Nanobody design against an Abi family protein from Prevotellaceae

A proline sits in a long loop of the target, an Abi family protein from Prevotellaceae, with several aromatic rings of the starting nanobody gathered around it. What does such a surface want from a binder? All structures and outcomes here come from computer modelling, and real molecules may behave differently.

Target sequence: MNHFKETYTNQYPPSWMLTEILPFGVITNVYSNIKNKKIKKCIAQSFGLQVAPFESWLTIITVTRNSCCHHARVWNRVFSIRATMPIRMSRPWITLPTDPLKVYFDMCIIKYFLDIISPNNDMLDKMNRLFATFPEVDKAALGFPSGWENEPLWQ

Starting nanobody: QVQLQESGGGLEQAGDSLRLSCAASGLTDSNGPMGWFRQAPGKEREFVAYIGGSGGTTYYTNSVKGRFTISRDNAKNTVYLQMNSLKPEDTAVYYCARSEGGFFSARADYLDYWGQGTQVTVSS

Co-folded model of the target and the binder:
Amino acid sequence: MNHFKETYTNQYPPSWMLTEILPFGVITNVYSNIKNKKIKKCIAQSFGLQVAPFESWLTIITVTRNSCCHHARVWNRVFSIRATMPIRMSRPWITLPTDPLKVYFDMCIIKYFLDIISPNNDMLDKMNRLFATFPEVDKAALGFPSGWENEPLWQ
Amino acid sequence: QVQLQESGGGLEQAGDSLRLSCAASGLTDSNGPMGWFRQAPGKEREFVAYIGGSGGTTYYTNSVKGRFTISRDNAKNTVYLQMNSLKPEDTAVYYCARSEGGFFSARADYLDYWGQGTQVTVSS
Repeated sequence: MNHFKETYTNQYPPSWMLTEILPFGVITNVYSNIKNKKIKKCIAQSFGLQVAPFESWLTIITVTRNSCCHHARVWNRVFSIRATMPIRMSRPWITLPTDPLKVYFDMCIIKYFLDIISPNNDMLDKMNRLFATFPEVDKAALGFPSGWENEPLWQ
Repeated sequence: QVQLQESGGGLEQAGDSLRLSCAASGLTDSNGPMGWFRQAPGKEREFVAYIGGSGGTTYYTNSVKGRFTISRDNAKNTVYLQMNSLKPEDTAVYYCARSEGGFFSARADYLDYWGQGTQVTVSS
């Protein structure tokens, strides 16, 4: 009961998302310090990405984790870190046009990685519950395109 | 080398219709996602409309939703923007664009290939 209540009292996106992405801070630091380029390439390929996009996306996840200090700021924030975009995608992703500097894109990156490391994750369910709890949140302002729920990444 | 060529711009009155064309050549994936951006005087390029690859999914910025329709003819490697119920606020240079890969962004600085643009002017 207490853990359940604590989870729901921290149902703002940053806090429960931080629990799901806590290991990525360590992974990002280790990956950036790998000197062997063949090893770096092999790791990125296991996530279906080239090295540059993979390292870029790890960094974005880490900054998102480190920048979360209050729930409202994550929802209204425009990140200054420019994502490196892959040339091709080998796994389910998004097809609708998005603004890579808005929160939605960061959530897409997190979902992409979670689908690989935790294939039965409940990120979509948690996001939907938060939007139901806070109906005043303007998803379009956060970068959510109309029809995002039907994207291959989110099914 | 990828080349995109817009055509069909012109001077119209408010309430009129206009159809823009974007002919593409040199594409590795001729059926990849394509989109339209516009740039009004003194403003940044802004996203207008998008059409996805083989599935043909479309998406529009809010200010043109319901008035503009994007379509494509894959046999001609051409994407169209049908602009109905034109307003003076639609006055801009219209550009078609795409990325090198199968990814498309609503931010202009993420797109690799651009046409030279076609002027659309709407008078009241």

Residues are numbered sequentially along each chain, not by an antibody scheme. The proline is target Pro97, in a site made mostly of loops, with Trp57 and Phe105 supplied by helices. Each mutant is built on and compared with the working design, the best so far. Replacements are always in the nanobody.

1. What happens with aspartate in place of Gly101, a CDR3 residue that only grazes target Ile87? Prediction: the mutant scores below the working design and has no reliable binding pose. A charge may be unwelcome beside a hydrophobic side chain, or the loop may need glycine's flexibility.

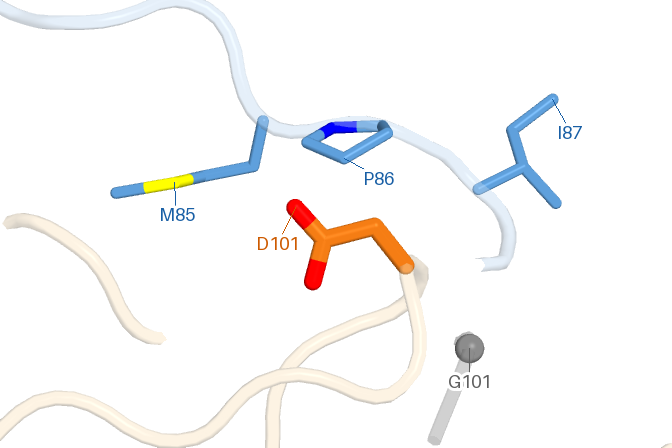
Aspartate in place of Gly101 near target Met85, Pro86 and Ile87, with the old side chain gray, the new one orange and target residues blue. Here and below, any dashes link polar atoms that lie close in one sampled model; a bond that most other predictions lack is treated as absent in the text.

2. Arg107 in CDR3 lies against target Asp99, Pro100 and Leu101 and forms a salt bridge with Asp99. What does isoleucine in its place do? Prediction: binding is impaired, and the model cannot place the nanobody with confidence. Isoleucine is hydrophobic like arginine's stem, but its shorter reach and lack of charge probably count against it.

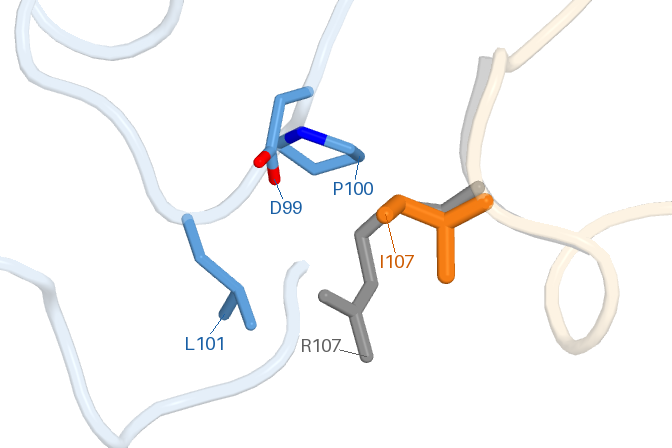
Isoleucine in place of Arg107, beside target Asp99, Pro100 and Leu101.

3. How about tyrosine in place of Arg107, facing the same stretch of target? Prediction: the complex is destabilized, with no dependable pose. A large ring and a hydroxyl apparently cannot stand in for a flexible, positive side chain.

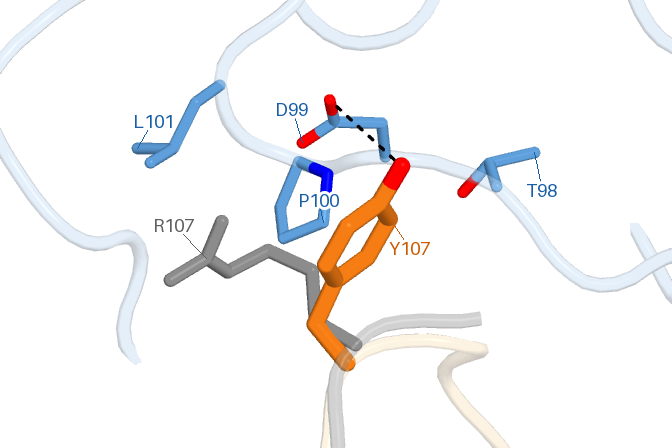
Tyrosine in place of Arg107, with target Thr98 through Leu101.

4. And threonine in place of Arg107, the partner of target Asp99? Prediction: affinity falls, and the pose is again uncertain. Hydrophobic, aromatic and small polar residues have all lost ground here, suggesting that length, charge or both matter. The working design keeps arginine.

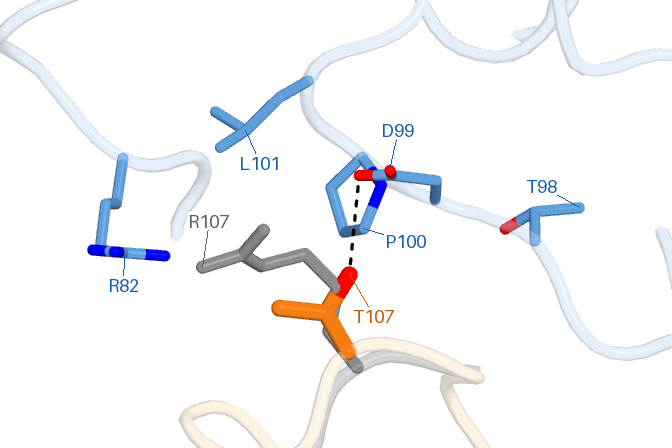
Threonine in place of Arg107, with target Arg82 and Thr98 through Leu101.

5. Tyr59 in CDR2 touches target Leu96, Pro97, Pro145 and Ser146, hydrogen-bonding to the Ser146 backbone. Tyr110 in CDR3 rests on target Arg82, Met85 and Pro100 and bonds to the Ala83 backbone. What follows from glycine in place of Tyr59 and asparagine in place of Tyr110? Prediction: a loss, with no convincing pose. Removing both rings probably costs packing surface, though neither replacement can be singled out.

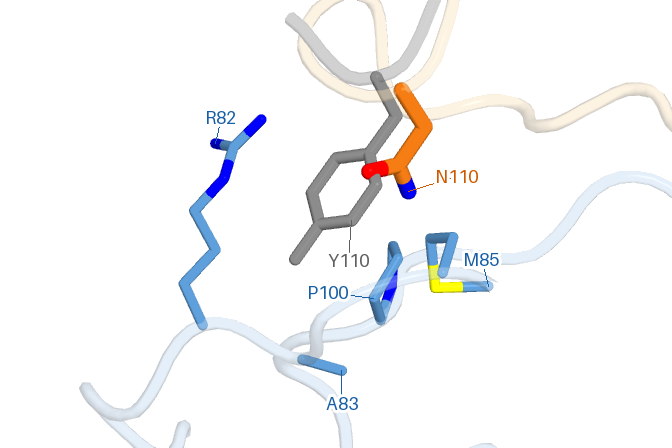
Asparagine in place of Tyr110, overlaid on the earlier pose with target Arg82, Ala83, Met85 and Pro100.

6. Asp109 in CDR3 holds target Arg82 through a salt bridge and a backbone hydrogen bond. What about arginine in place of Asp109, with glycine in place of its neighbor Tyr110? Prediction: the mutant scores below the working design and finds no settled pose. Facing like charges and the missing ring are both plausible causes.

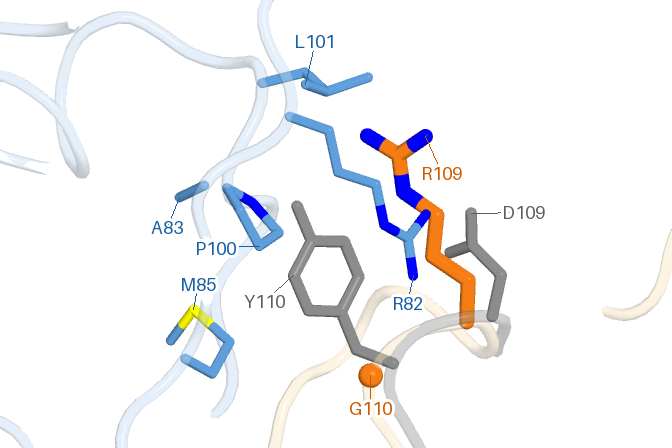
Arginine in place of Asp109 and glycine in place of Tyr110, overlaid on the earlier pose with target Arg82, Ala83, Met85, Pro100 and Leu101.

7. Tyr50 in CDR2 presses on target Pro97 and hydrogen-bonds to the Thr95 backbone. What does leucine in its place bring? Prediction: affinity falls, and the arrangement of the complex is unclear. Aromatic faces stack well on proline, and leucine offers neither a ring nor a hydroxyl.

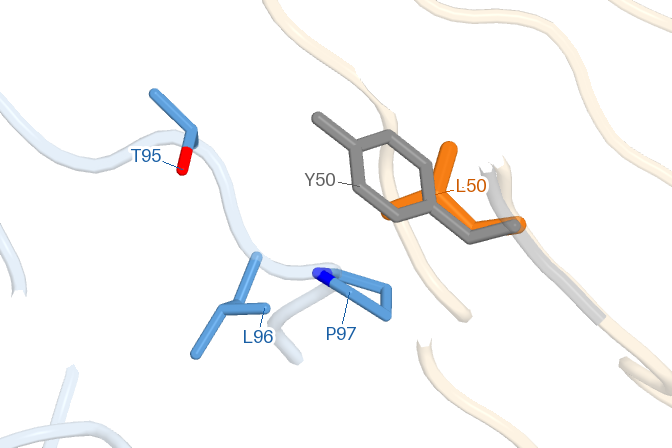
Leucine in place of Tyr50, beside target Thr95, Leu96 and Pro97.

8. What if we combine phenylalanine in place of Tyr50, over target Pro97, with valine in place of Tyr110, by target Arg82 and Met85? Prediction: binding is impaired, with no trustworthy pose. Position 50 keeps its ring but loses its hydroxyl, while position 110 loses both, so this does not isolate the hydroxyl's role.

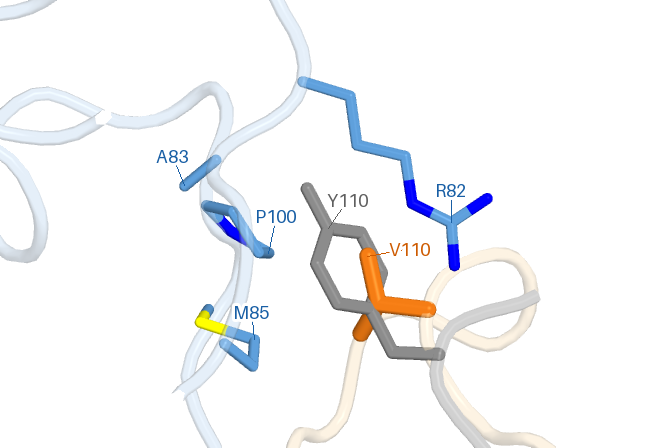
Valine in place of Tyr110, with target Arg82, Ala83, Met85 and Pro100.

9. How does glutamine fare in place of Tyr50, the partner of target Thr95 and Pro97? Prediction: it destabilizes the complex and leaves the pose unresolved. Glutamine can donate a hydrogen bond, but tyrosine's combination of ring, reach and donor seems to suit this spot better.

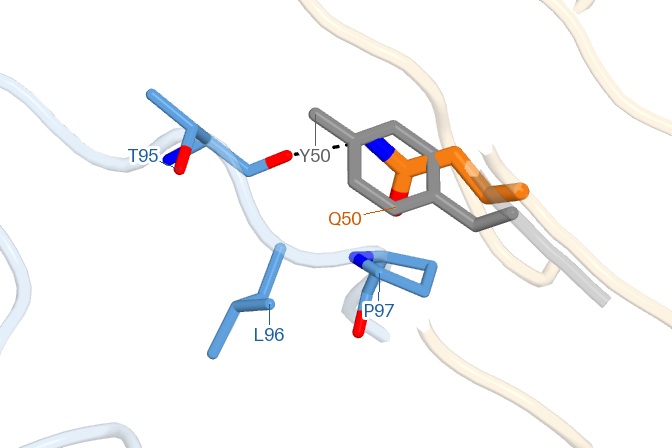
Glutamine in place of Tyr50, beside target Thr95, Leu96 and Pro97.

10. Phe104 in CDR3 also leans on target Pro97. What comes of asparagine in its place? Prediction: a loss, without a credible pose. A small amide is probably a poor substitute for a bulky hydrophobic ring. The starting nanobody remains the working design.

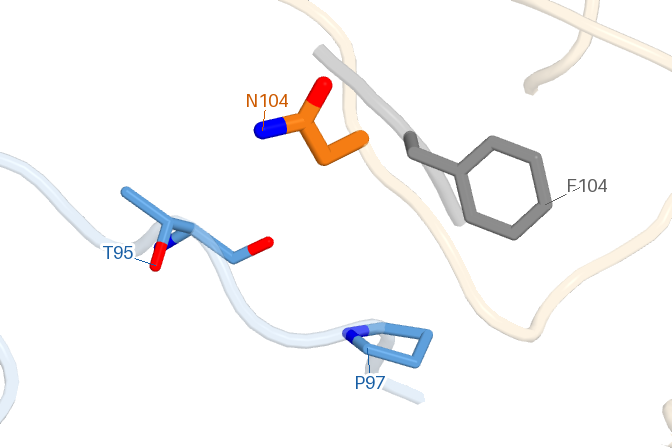
Asparagine in place of Phe104, overlaid on the earlier pose with target Thr95 and Pro97.

11. Gly102 in CDR3 only brushes target Ile87. What happens with proline in its place? Prediction: affinity rises sharply. Pro102 nestles against target Ile87, Arg88 and Met89, while nanobody Phe103 leaves target Trp93 and gains target Pro100 and Phe105. Proline adds nonpolar surface and restricts the backbone, which may hold CDR3 in a shape that fits. This mutant becomes the working design.

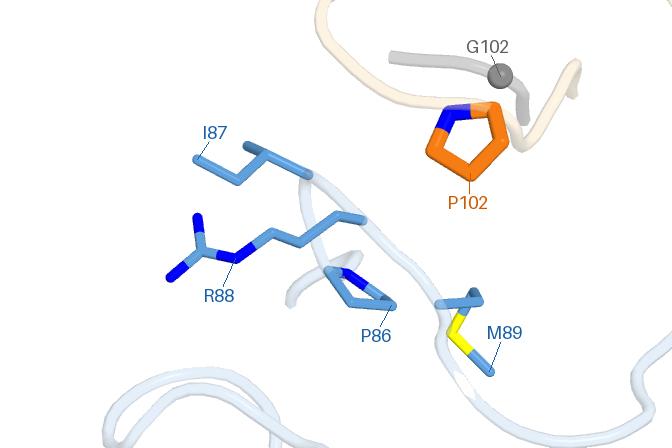
Proline in place of Gly102, with target Pro86, Ile87, Arg88 and Met89.

12. In CDR3, Glu100 now lies against target Ile87, and Ser105 touches target Pro100 and bonds to the Thr98 backbone. What about arginine in place of Glu100 and glycine in place of Ser105? Prediction: affinity is essentially unchanged. The arginine still meets Ile87, perhaps because either long stem serves, while the glycine scarcely reaches Thr98. Both positions look tolerant, unless their effects cancel. Neither replacement is kept.

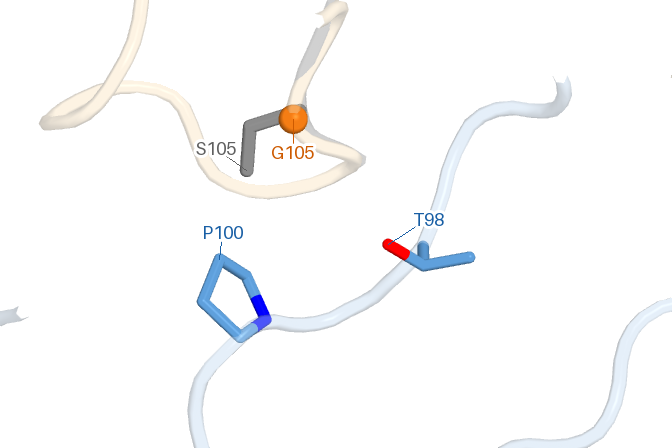
Glycine in place of Ser105, near target Thr98 and Pro100.

13. Nanobody Arg107 still lies along target Asp99, Pro100 and Leu101, now without the salt bridge. What does isoleucine in its place do in this setting? Prediction: the mutant scores far below the working design. Isoleucine keeps Asp99 and Pro100 but misses Leu101, and nanobody Ala106 loses its packing against target Pro97 and Thr98. Arginine's reach therefore seems to matter even without a direct ion pair.

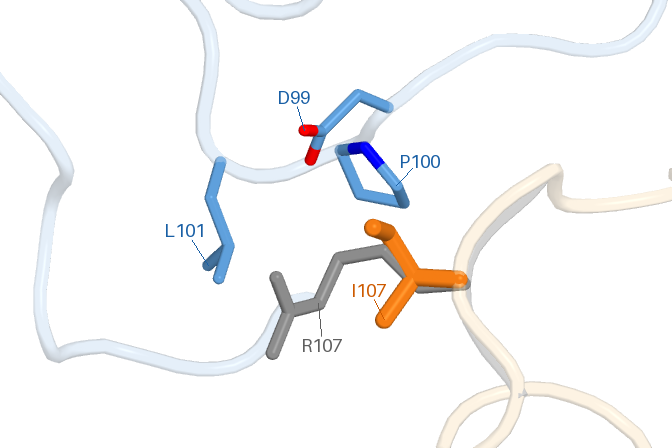
Isoleucine in place of Arg107 in the Pro102 design, with target Asp99, Pro100 and Leu101.

14. Tyr50 retains its contacts with target Thr95 and Pro97, while Phe104 now only skims target Leu96, Pro97 and Thr98. What results from leucine in place of both Tyr50 and Phe104? Prediction: a large loss, with no reliable pose. Leucine at position 50 was already unfavorable alone, so the share due to position 104 is unknown.

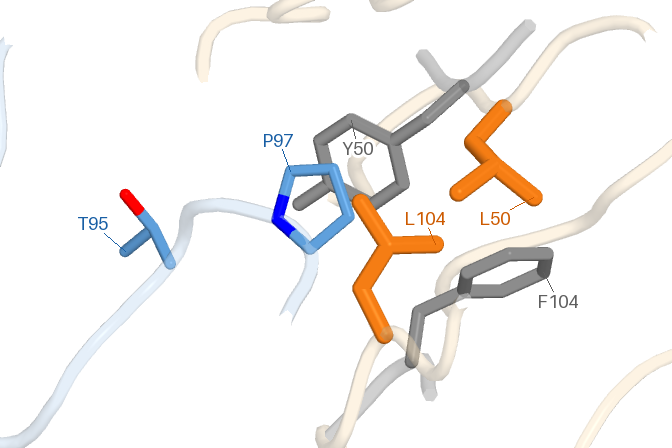
Leucine in place of both Tyr50 and Phe104, near target Thr95 and Pro97.

15. What about just alanine in place of Phe104, at that light contact with target Leu96 through Thr98? Prediction: binding is greatly impaired. Alanine does touch Pro97, but nanobody Tyr59 loses its bond to target Ser146, and nanobody Phe103 parts from target Ile94 and Phe105. The local contacts do not explain this; the ring may support the shape of CDR3. Phe104 stays.

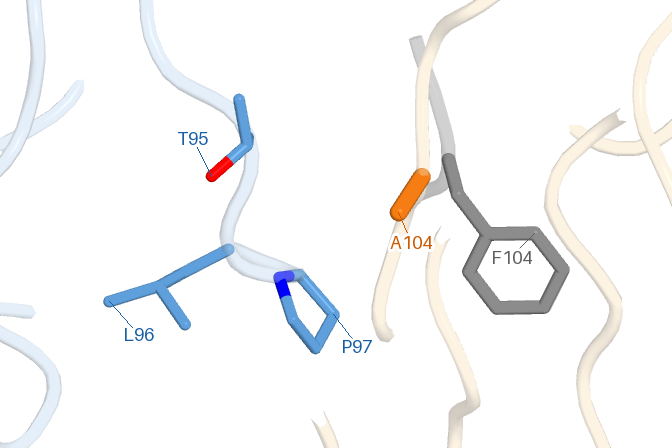
Alanine in place of Phe104, with target Thr95, Leu96 and Pro97.

16. Tyr59 spans target Leu96, Pro97, Pro145 and Ser146, and Phe103 in CDR3 contacts target Met85, Ile94, Pro100 and Phe105. What follows from glutamine in place of Tyr59 and isoleucine in place of Phe103? Prediction: the complex is stabilized. Gln59 keeps only Pro97, while Ile103 settles among target Trp57, Met85, Pro86, Met89 and Trp93. Nanobody Tyr50 gains packing with target Thr95, and nanobody Thr57 with target Leu96. Meanwhile nanobody Ser105 and Tyr110 lose their hydrogen bonds to the target backbone, and nanobody Ala106 leaves Pro97. A branched side chain may fit this hydrophobic pocket better, but the credit cannot be divided. Both replacements join the working design.

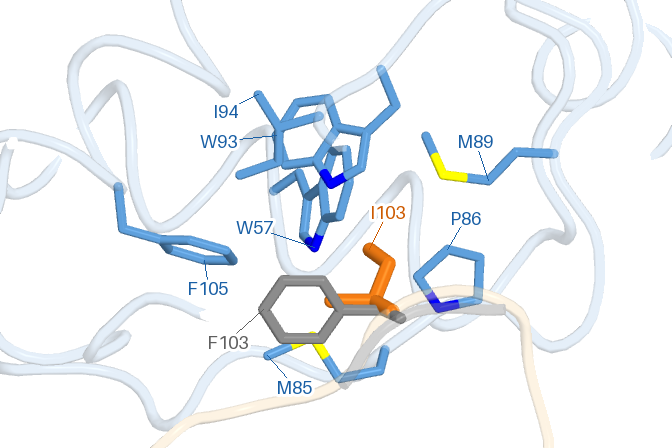
Isoleucine in place of Phe103, with target Trp57, Met85, Pro86, Met89, Trp93, Ile94 and Phe105.

17. Ala106 in CDR3 touches target Thr98 and shares a backbone hydrogen bond with it. What does threonine in its place do? Prediction: the mutant scores above the working design. Thr106 keeps those contacts, reaches target Pro97 and adds hydrogen bonds to the backbone of target Thr98 and Asp99. Nanobody Phe104 gains a backbone bond to Thr98, although it and framework Phe47 no longer rest on Pro97. Threonine's hydroxyl and methyl probably suit a loop offering both exposed backbone and nonpolar surface. The replacement is kept.

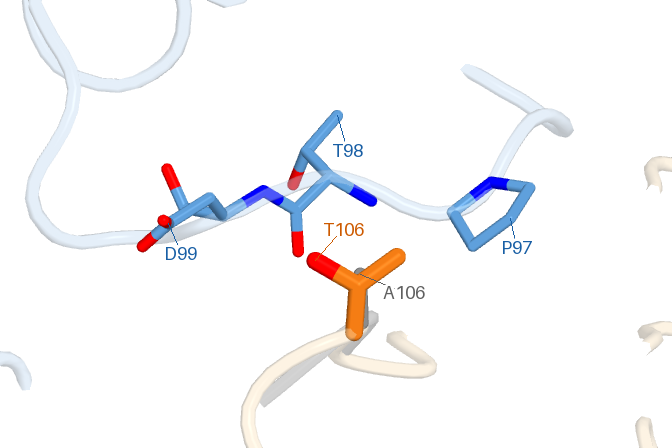
Threonine in place of Ala106, with target Pro97, Thr98 and Asp99.

The best design overall carries Gln59, Pro102, Ile103 and Thr106. Its predicted binding is far better than that of the starting nanobody, though the modelled interface is only moderately confident.

Final nanobody: QVQLQESGGGLEQAGDSLRLSCAASGLTDSNGPMGWFRQAPGKEREFVAYIGGSGGTTQYTNSVKGRFTISRDNAKNTVYLQMNSLKPEDTAVYYCARSEGPIFSTRADYLDYWGQGTQVTVSS

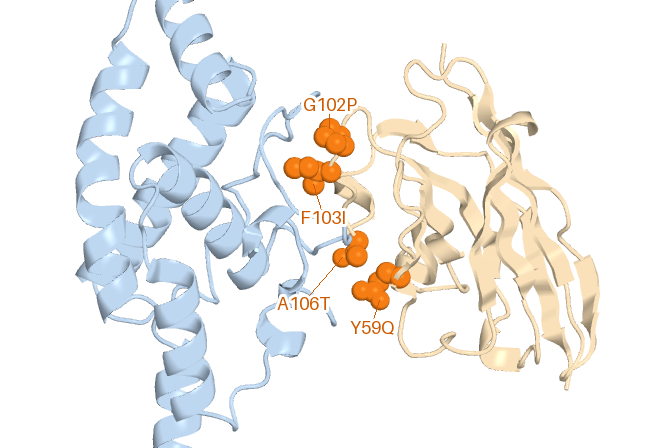
The final complex, with the target pale blue, the nanobody pale orange and side chains that differ from the start as orange spheres.

So what does this target want? The predictions favor a CDR3 that covers its hydrophobic loop residues and hydrogen-bonds to its exposed backbone. That means rigid proline at nanobody position 102 against target Ile87 and Met89, and threonine at 106 along target Pro97 to Asp99. A branched hydrophobic residue at 103 fits the pocket by target Trp57 and Trp93, though it was tested only alongside Gln59.

They also favor keeping the nanobody's Tyr50 for its ring and hydrogen bond, Phe104 for its bulk, and Arg107 for its reach toward target Leu101. Nanobody Asp109 and Tyr110 look worth preserving beside target Arg82, on the weaker evidence of paired replacements. The changes to avoid are aspartate at 101, smaller side chains at 50 or 104, and shorter or uncharged ones at 107.